User: What surface does this antibody Fv cover on the DUF5776 domain-containing protein from Bacillus thuringiensis?

Target: MRYDSSYIYFARRKTSNVGRLVVVDTDELWFYGSANWNDKIKTVKKGEAFTILGELQVNGSNMYKCKYFYITANSQFVYVK

Starting antibody: VH: QVQLLESGAELARPGASVKLSCKASGYTSTIVIMQWVRQRPGQGLEWIGAIFAKYGHARYSQKFKGKATLTADTSSSTASMQLSSLASEDSAVYYCARNDDDDDYWGQGTSVTVSS VL: DIQMTQSPSSLSASLGGKVTITCKANQDINGDVAWYQHKPGKGPRLLIYYADFLESGISSRFSGSGSGRDYSFSISNLEPEDAATYYCLQSYSLPYTFGGGTKLEIK

Structure prediction before any mutation:
């Protein structure tokens, strides 16, 4: 999915997953305080779900942006509901 | 309606320390952040730092490292900020906020006045 | 640090009108900008987060847009209670930083 920079009301590029829930699919999973894989805060537990606002690539791997934190977008650890 | 209960105004001398507190109605969400911001007279808003309240993990603006210390007590749903080595430029209104995935609530502000 | 250049610093507008305020970052911040309303004697109030999401309970007269370094915030159908100072805040990189603010007066 690519953004289109030619239009006047360009919003940042959004994936088809925006507005859906990312659900933790492992027993524990780190969440992050910024778009930085070293900025680990704590783990969340399997089944916890958060609203996806966007997706971005951080050092070759994708994160989901949630309202106040970041979490991996890797489908081995999460799924989208 | 959620409200934040903030500690009262502080009058301090240069070099002193003060501790501001901010009590939320509770920490029901898995991830809750307490943020701190200030506004000096005639200036805009400045971000000081934030703490992930349930975990005690604090993040600071570089300007406020060593000046501000953030803590949180989950049993009382209270976040605190200690300001040390106060100087006249620390005179400001300080705001706290409770943020989570659903809600964003801000206090009305606590005045700190540093005078000799 | 990321600098947020907010324009204009003040503006005056008529009831029922529309205003637009901008923030430009000195680097790409991938949409991680929020817009706050601040009135004297009150705490800041979140209006828009992550560039264009409307906070729950906030009027749809408020809107945001932008990408990369360039972000805009608009208020349509201006009402008397919209008189306030408005701030952008970037949350992409520590330390988080506010724009300089825009004081809006309603005539």

Expert: It covers strands and loops where the target's Phe31, Ile41, Phe50, Leu53 and Tyr68 lie among charged residues such as Arg12 and Lys67. Numbering is sequential along each chain. All structures and outcomes here come from a prediction model, and real binding may differ.

User: Heavy-chain Thr30, in CDR-H1, hydrogen-bonds to and rests against the target's Glu48. What does Thr30Ser do?

Expert: It is predicted to be harmless, and the baseline stays unchanged. Serine keeps the hydrogen bond without the packing, so the methyl group seems dispensable.

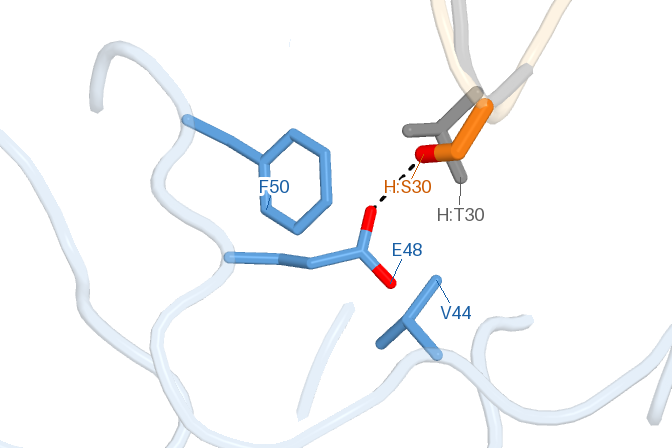
Heavy-chain Thr30Ser near the target's Glu48, with the old side chain gray, the new one orange and target residues blue. Each close-up shows one of several predicted models, with close polar atoms joined by dashes; the description keeps to bonds found in a majority of the models.

User: Light-chain Asp32, in CDR-L1, hydrogen-bonds to the target's Tyr70. What about Asp32Asn?

Expert: This mutant ranks better and becomes the baseline. The hydrogen bond persists, while light-chain Asn30 leaves the target's Leu56. The contacts don't explain the gain, though a neutral amide may be easier to bury than a carboxylate.

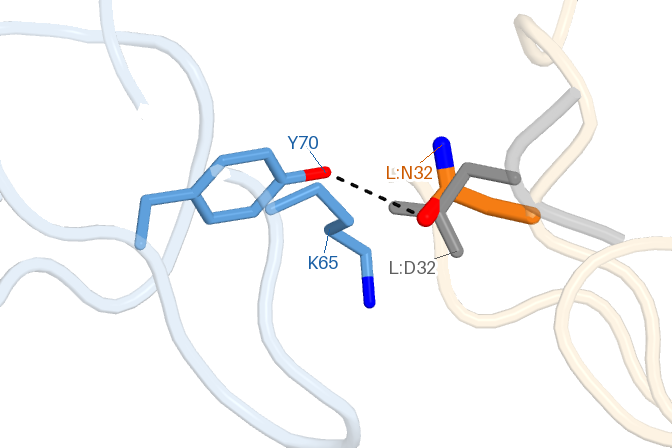
Light-chain Asp32Asn with the target's Lys65 and Tyr70.

User: In CDR-H3, heavy-chain Asp101 hydrogen-bonds to the target's Thr51 backbone, while Asp104 forms a salt bridge with its Lys67 and a hydrogen bond with its Tyr68. How do Asp101Glu and Asp104Ile fare together?

Expert: The modelled interface deteriorates sharply, and the antibody shifts. Glu101 lies against the target's Phe31 and Phe50, and Ile104 against its Tyr68. Losing the polar bonds at both positions probably outweighs that packing.

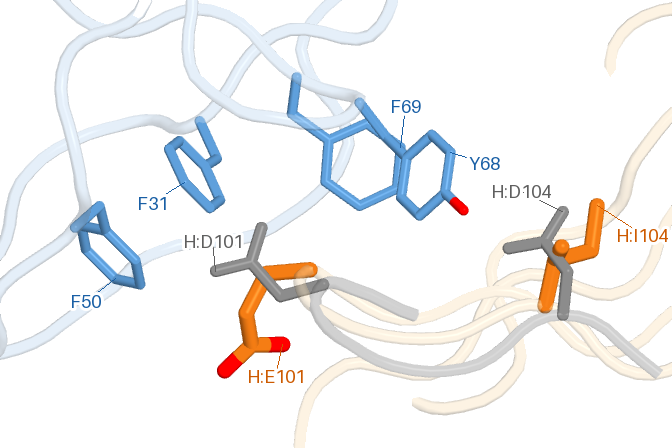
Heavy-chain Asp101Glu and Asp104Ile near the target's Phe50 and Tyr68, with the old binder laid onto the new pose.

User: Heavy-chain Phe52, in CDR-H2, sits against the target's Phe31 and Ile41. And Phe52Tyr?

Expert: It scores below the baseline, although tyrosine keeps both contacts and adds a hydrogen bond to the target's Tyr68 backbone. That bond may not repay the cost of burying a hydroxyl in hydrophobic surroundings.

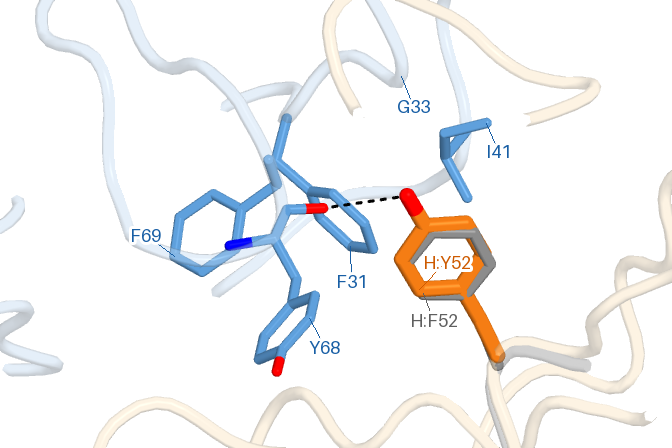
Heavy-chain Phe52Tyr among the target's Phe31, Ile41 and Tyr68.

User: Heavy-chain Asn99 touches the target's Tyr68, and light-chain Ser93 has no stable contact. What happens with heavy-chain Asn99Lys plus light-chain Ser93Thr?

Expert: The pair is predicted to be harmful. Lys99 meets the target's Tyr68 and Phe69, Thr93 grazes its Ser34, and the antibody moves, losing CDR-H1 contacts. The long lysine may crowd the interface, but neither mutation is tested alone.

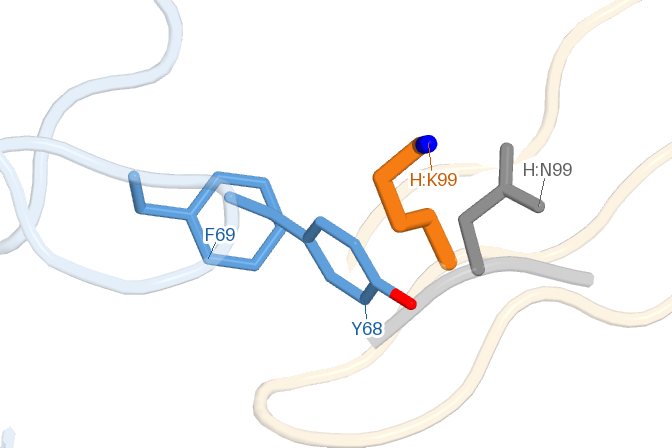
Heavy-chain Asn99Lys by the target's Tyr68 and Phe69, with the old binder laid onto the new pose.

User: What about heavy-chain Asp101Glu alone, at the contact with the target's Thr51 backbone?

Expert: It ranks far worse. Glutamate keeps the hydrogen bond and adds packing with the target's Phe50, so the contacts offer no clear explanation.

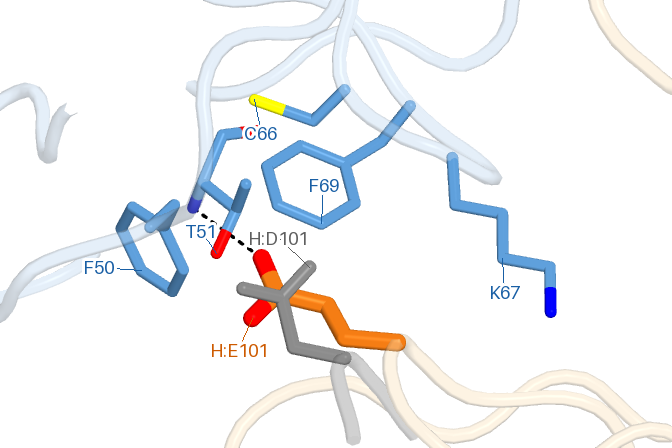
Heavy-chain Asp101Glu beside the target's Phe50 and Thr51.

User: Suppose heavy-chain Phe52Ile, at the target's Phe31 and Ile41, comes with light-chain Asp28Glu, where the aspartate has no lasting contact?

Expert: The modelled interface deteriorates. Ile52 reaches only the target's Phe31, and Glu28 still finds no partner. The likelier cause is that isoleucine covers less of the hydrophobic patch than a ring does.

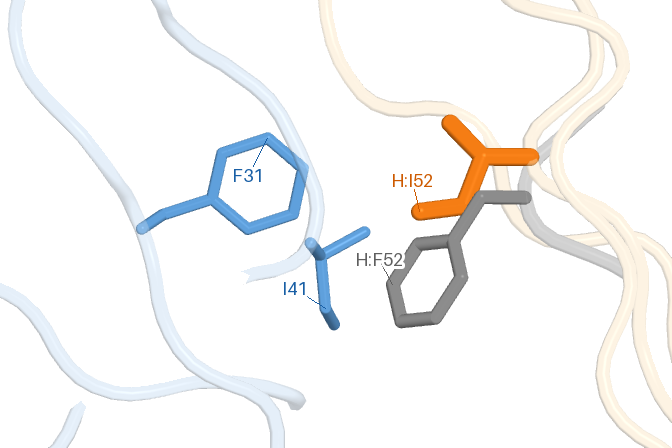
Heavy-chain Phe52Ile with the target's Phe31 and Ile41.

User: Heavy-chain Asp101 and light-chain Asn30 hydrogen-bond to the target's backbone at Thr51 and Arg12, respectively. What do heavy-chain Asp101Trp and light-chain Asn30Tyr do?

Expert: This mutant scores far below the baseline. The model cannot place it reliably, so its contacts are unknown. Either bulky ring might be too large for a spot where a small polar group meets the backbone.

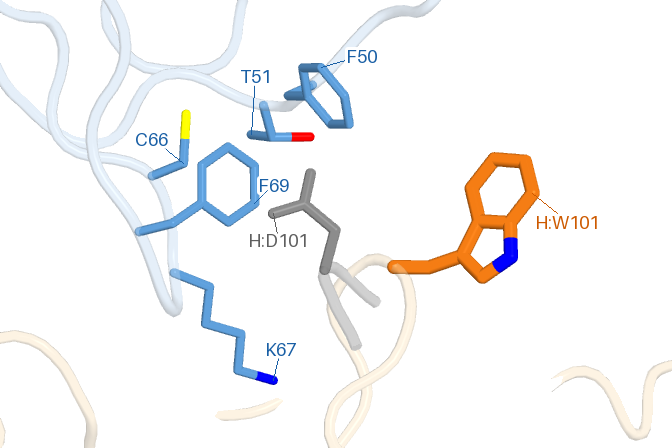
Heavy-chain Asp101Trp near the target's Phe50 and Thr51, with the mutant laid onto the baseline pose.

User: Heavy-chain Phe52 covers the target's Phe31 and Ile41, and Asp104 engages its Lys67 and Tyr68. How about Phe52Ser with Asp104Thr?

Expert: Together they are predicted to be very harmful, and the pose changes. Ser52 hydrogen-bonds to the target's Ile41 backbone, and Thr104 still bonds to its Tyr68. The missing ring and salt bridge could both contribute.

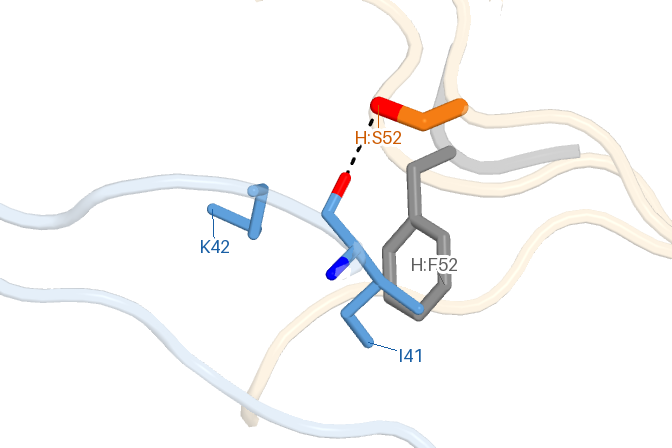
Heavy-chain Phe52Ser by the target's Ile41 and Lys42, with the old binder laid onto the new pose.

User: Heavy-chain Tyr55 leans on the target's Phe31 and Lys42. Light-chain Tyr50, in CDR-L2, contacts its Arg12, Leu53 and Lys65. What follows from heavy-chain Tyr55Ser and light-chain Tyr50Phe?

Expert: The mutant ranks much worse. Ser55 trades the target's Phe31 for Ile41. Phe50 of the light chain keeps Leu53 but loses Arg12 and Lys65, making a backbone hydrogen bond with Arg13 instead. Thinner packing on either side may be responsible.

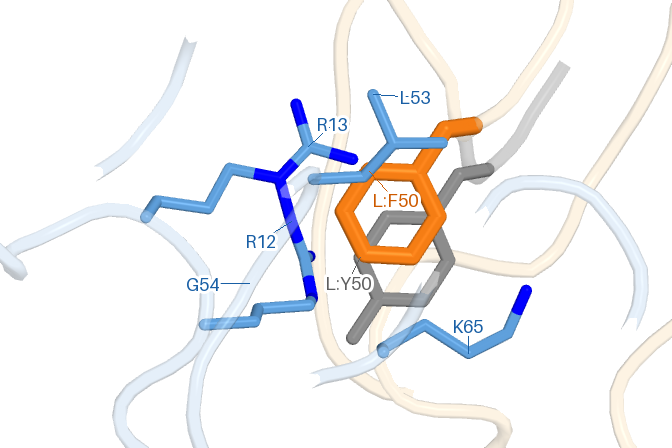
Light-chain Tyr50Phe among the target's Arg12, Arg13, Leu53 and Lys65.

User: Heavy-chain Asp104 pairs with the target's Lys67, and light-chain Asp52 with its Arg12 and Lys14. What of heavy-chain Asp104Gly and light-chain Asp52Ala?

Expert: They score below the baseline, with the antibody repositioned. Gly104 only brushes the target's Tyr68, and Ala52 makes no consistent contact. These basic target residues probably favor acidic partners.

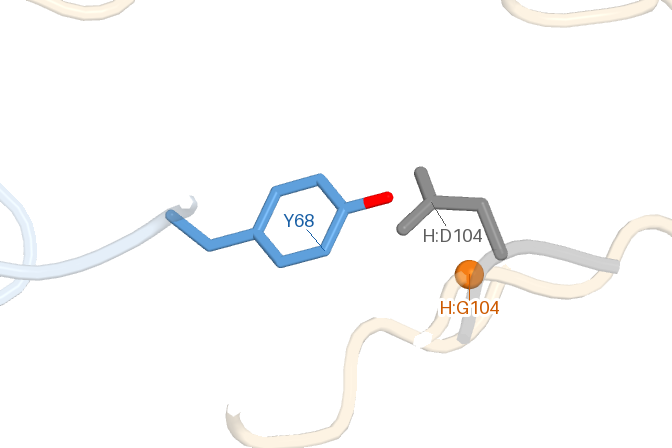
Heavy-chain Asp104Gly near the target's Tyr68, with the old binder laid onto the new pose.

User: Light-chain Tyr92 just skims the target's Ser34. What if light-chain Tyr92Arg joins heavy-chain Asp104Glu, at the target's Lys67 and Tyr68?

Expert: The modelled interface deteriorates greatly. In a shifted pose, Arg92 makes a backbone hydrogen bond with the target's Thr51, while Glu104 keeps Lys67 but loses Tyr68. Aspartate's length may matter as well as its charge, though the arginine could be the cause.

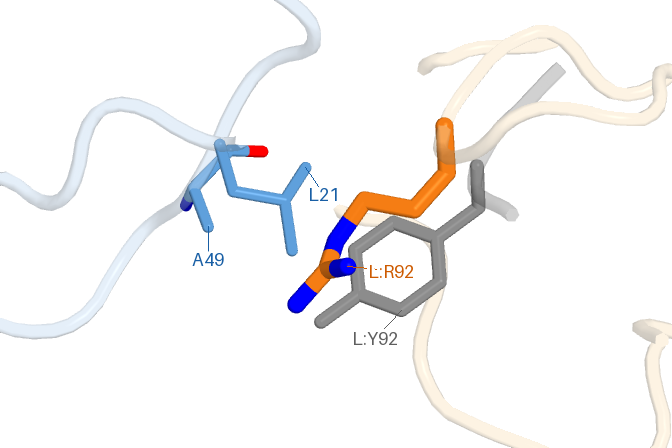
Light-chain Tyr92Arg near the target's Leu21 and Ala49, with the old binder laid onto the new pose.

User: Light-chain Phe53 lies against the target's Lys14, Val18 and Leu53. How does Phe53Trp compare?

Expert: It ranks worse. Tryptophan keeps the target's Val18 and Leu53 but exchanges Lys14 for Gly19, suggesting that the larger ring fits less comfortably.

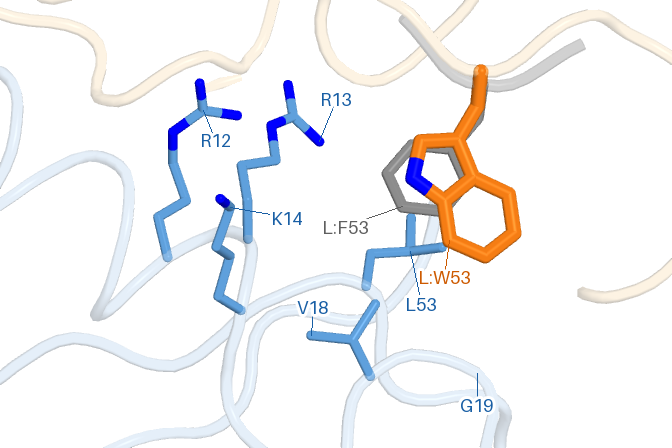
Light-chain Phe53Trp with the target's Lys14, Val18, Gly19 and Leu53.

User: Heavy-chain Tyr55 contacts the target's Phe31 and Lys42, and Asp101 its Thr51 backbone. What about Tyr55Trp with Asp101Glu?

Expert: The modelled interface improves, and this mutant becomes the baseline. Trp55 keeps both contacts, and Glu101 holds the hydrogen bond while touching the target's Phe50. Since Asp101Glu alone ranks far worse, the broader ring may supply the gain, or the two may work only together. Tyr55Trp is not tested alone.

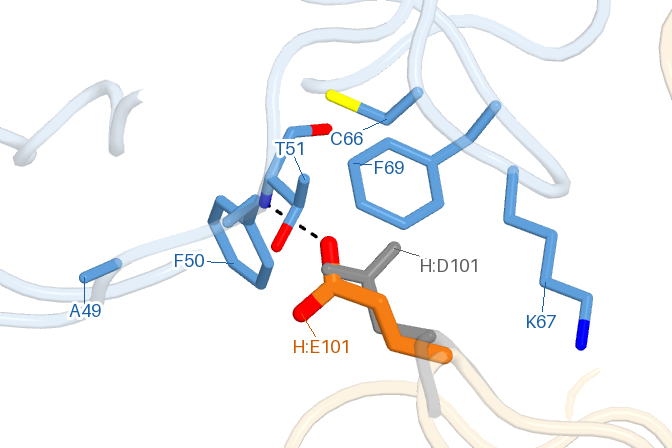
Heavy-chain Asp101Glu, here accompanying Tyr55Trp, beside the target's Phe50 and Thr51.

User: Heavy-chain Ile33, in CDR-H1, rests on the target's Tyr68. What does Ile33Gly do?

Expert: It falls far below the baseline. Glycine loses the contact, the antibody shifts, and heavy-chain Thr30 and Ile31 part from the target's Glu48 and Phe31. The isoleucine probably helps seat the whole loop.

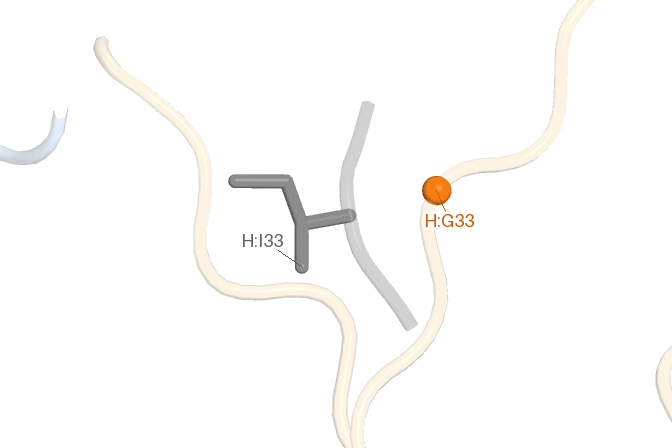
Heavy-chain Ile33Gly, with the old binder laid onto the new pose and no target residue close enough to draw.

User: Which design ranks best overall?

Expert: The one carrying light-chain Asp32Asn with heavy-chain Tyr55Trp and Asp101Glu. It ranks far better than the start and has a confidently predicted interface.

Final antibody: VH: QVQLLESGAELARPGASVKLSCKASGYTSTIVIMQWVRQRPGQGLEWIGAIFAKWGHARYSQKFKGKATLTADTSSSTASMQLSSLASEDSAVYYCARNDEDDDYWGQGTSVTVSS VL: DIQMTQSPSSLSASLGGKVTITCKANQDINGNVAWYQHKPGKGPRLLIYYADFLESGISSRFSGSGSGRDYSFSISNLEPEDAATYYCLQSYSLPYTFGGGTKLEIK

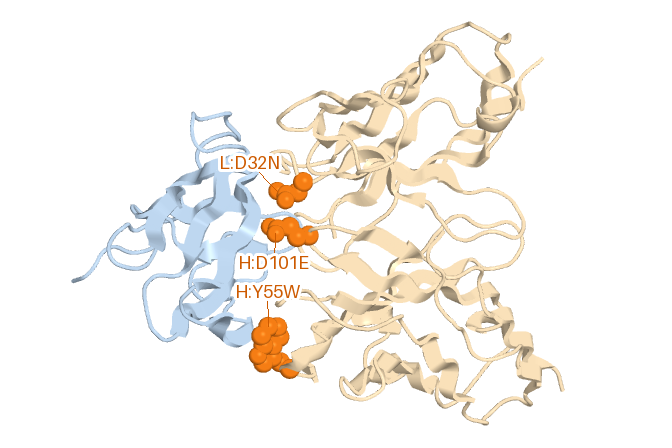
The final complex, with the target pale blue, the binder pale orange and the changed side chains as orange spheres.

User: So what does this target want from a binder?

Expert: The predictions favor hydrophobic cover for the target's Phe31, Ile41 and Tyr68, from heavy-chain Ile31, Ile33, Phe52 and Trp55. Around its Leu53, the best design keeps light-chain Tyr49, Tyr50 and Phe53.

Among polar contacts, they favor neutral light-chain Asn32 at the target's Tyr70 and heavy-chain Asp104 at its Tyr68, while light-chain Asp52 and Glu55 balance its Arg12 and Lys67. Heavy-chain position 30 accepts serine or threonine, but Glu101 is favored only alongside Trp55.

The predictions argue against stripping heavy-chain Ile33 of its side chain, adding a hydroxyl to heavy-chain Phe52 or enlarging light-chain Phe53. Shrinking the heavy-chain aromatics or replacing Asp104 also looks unfavorable, though that evidence comes only from paired mutations.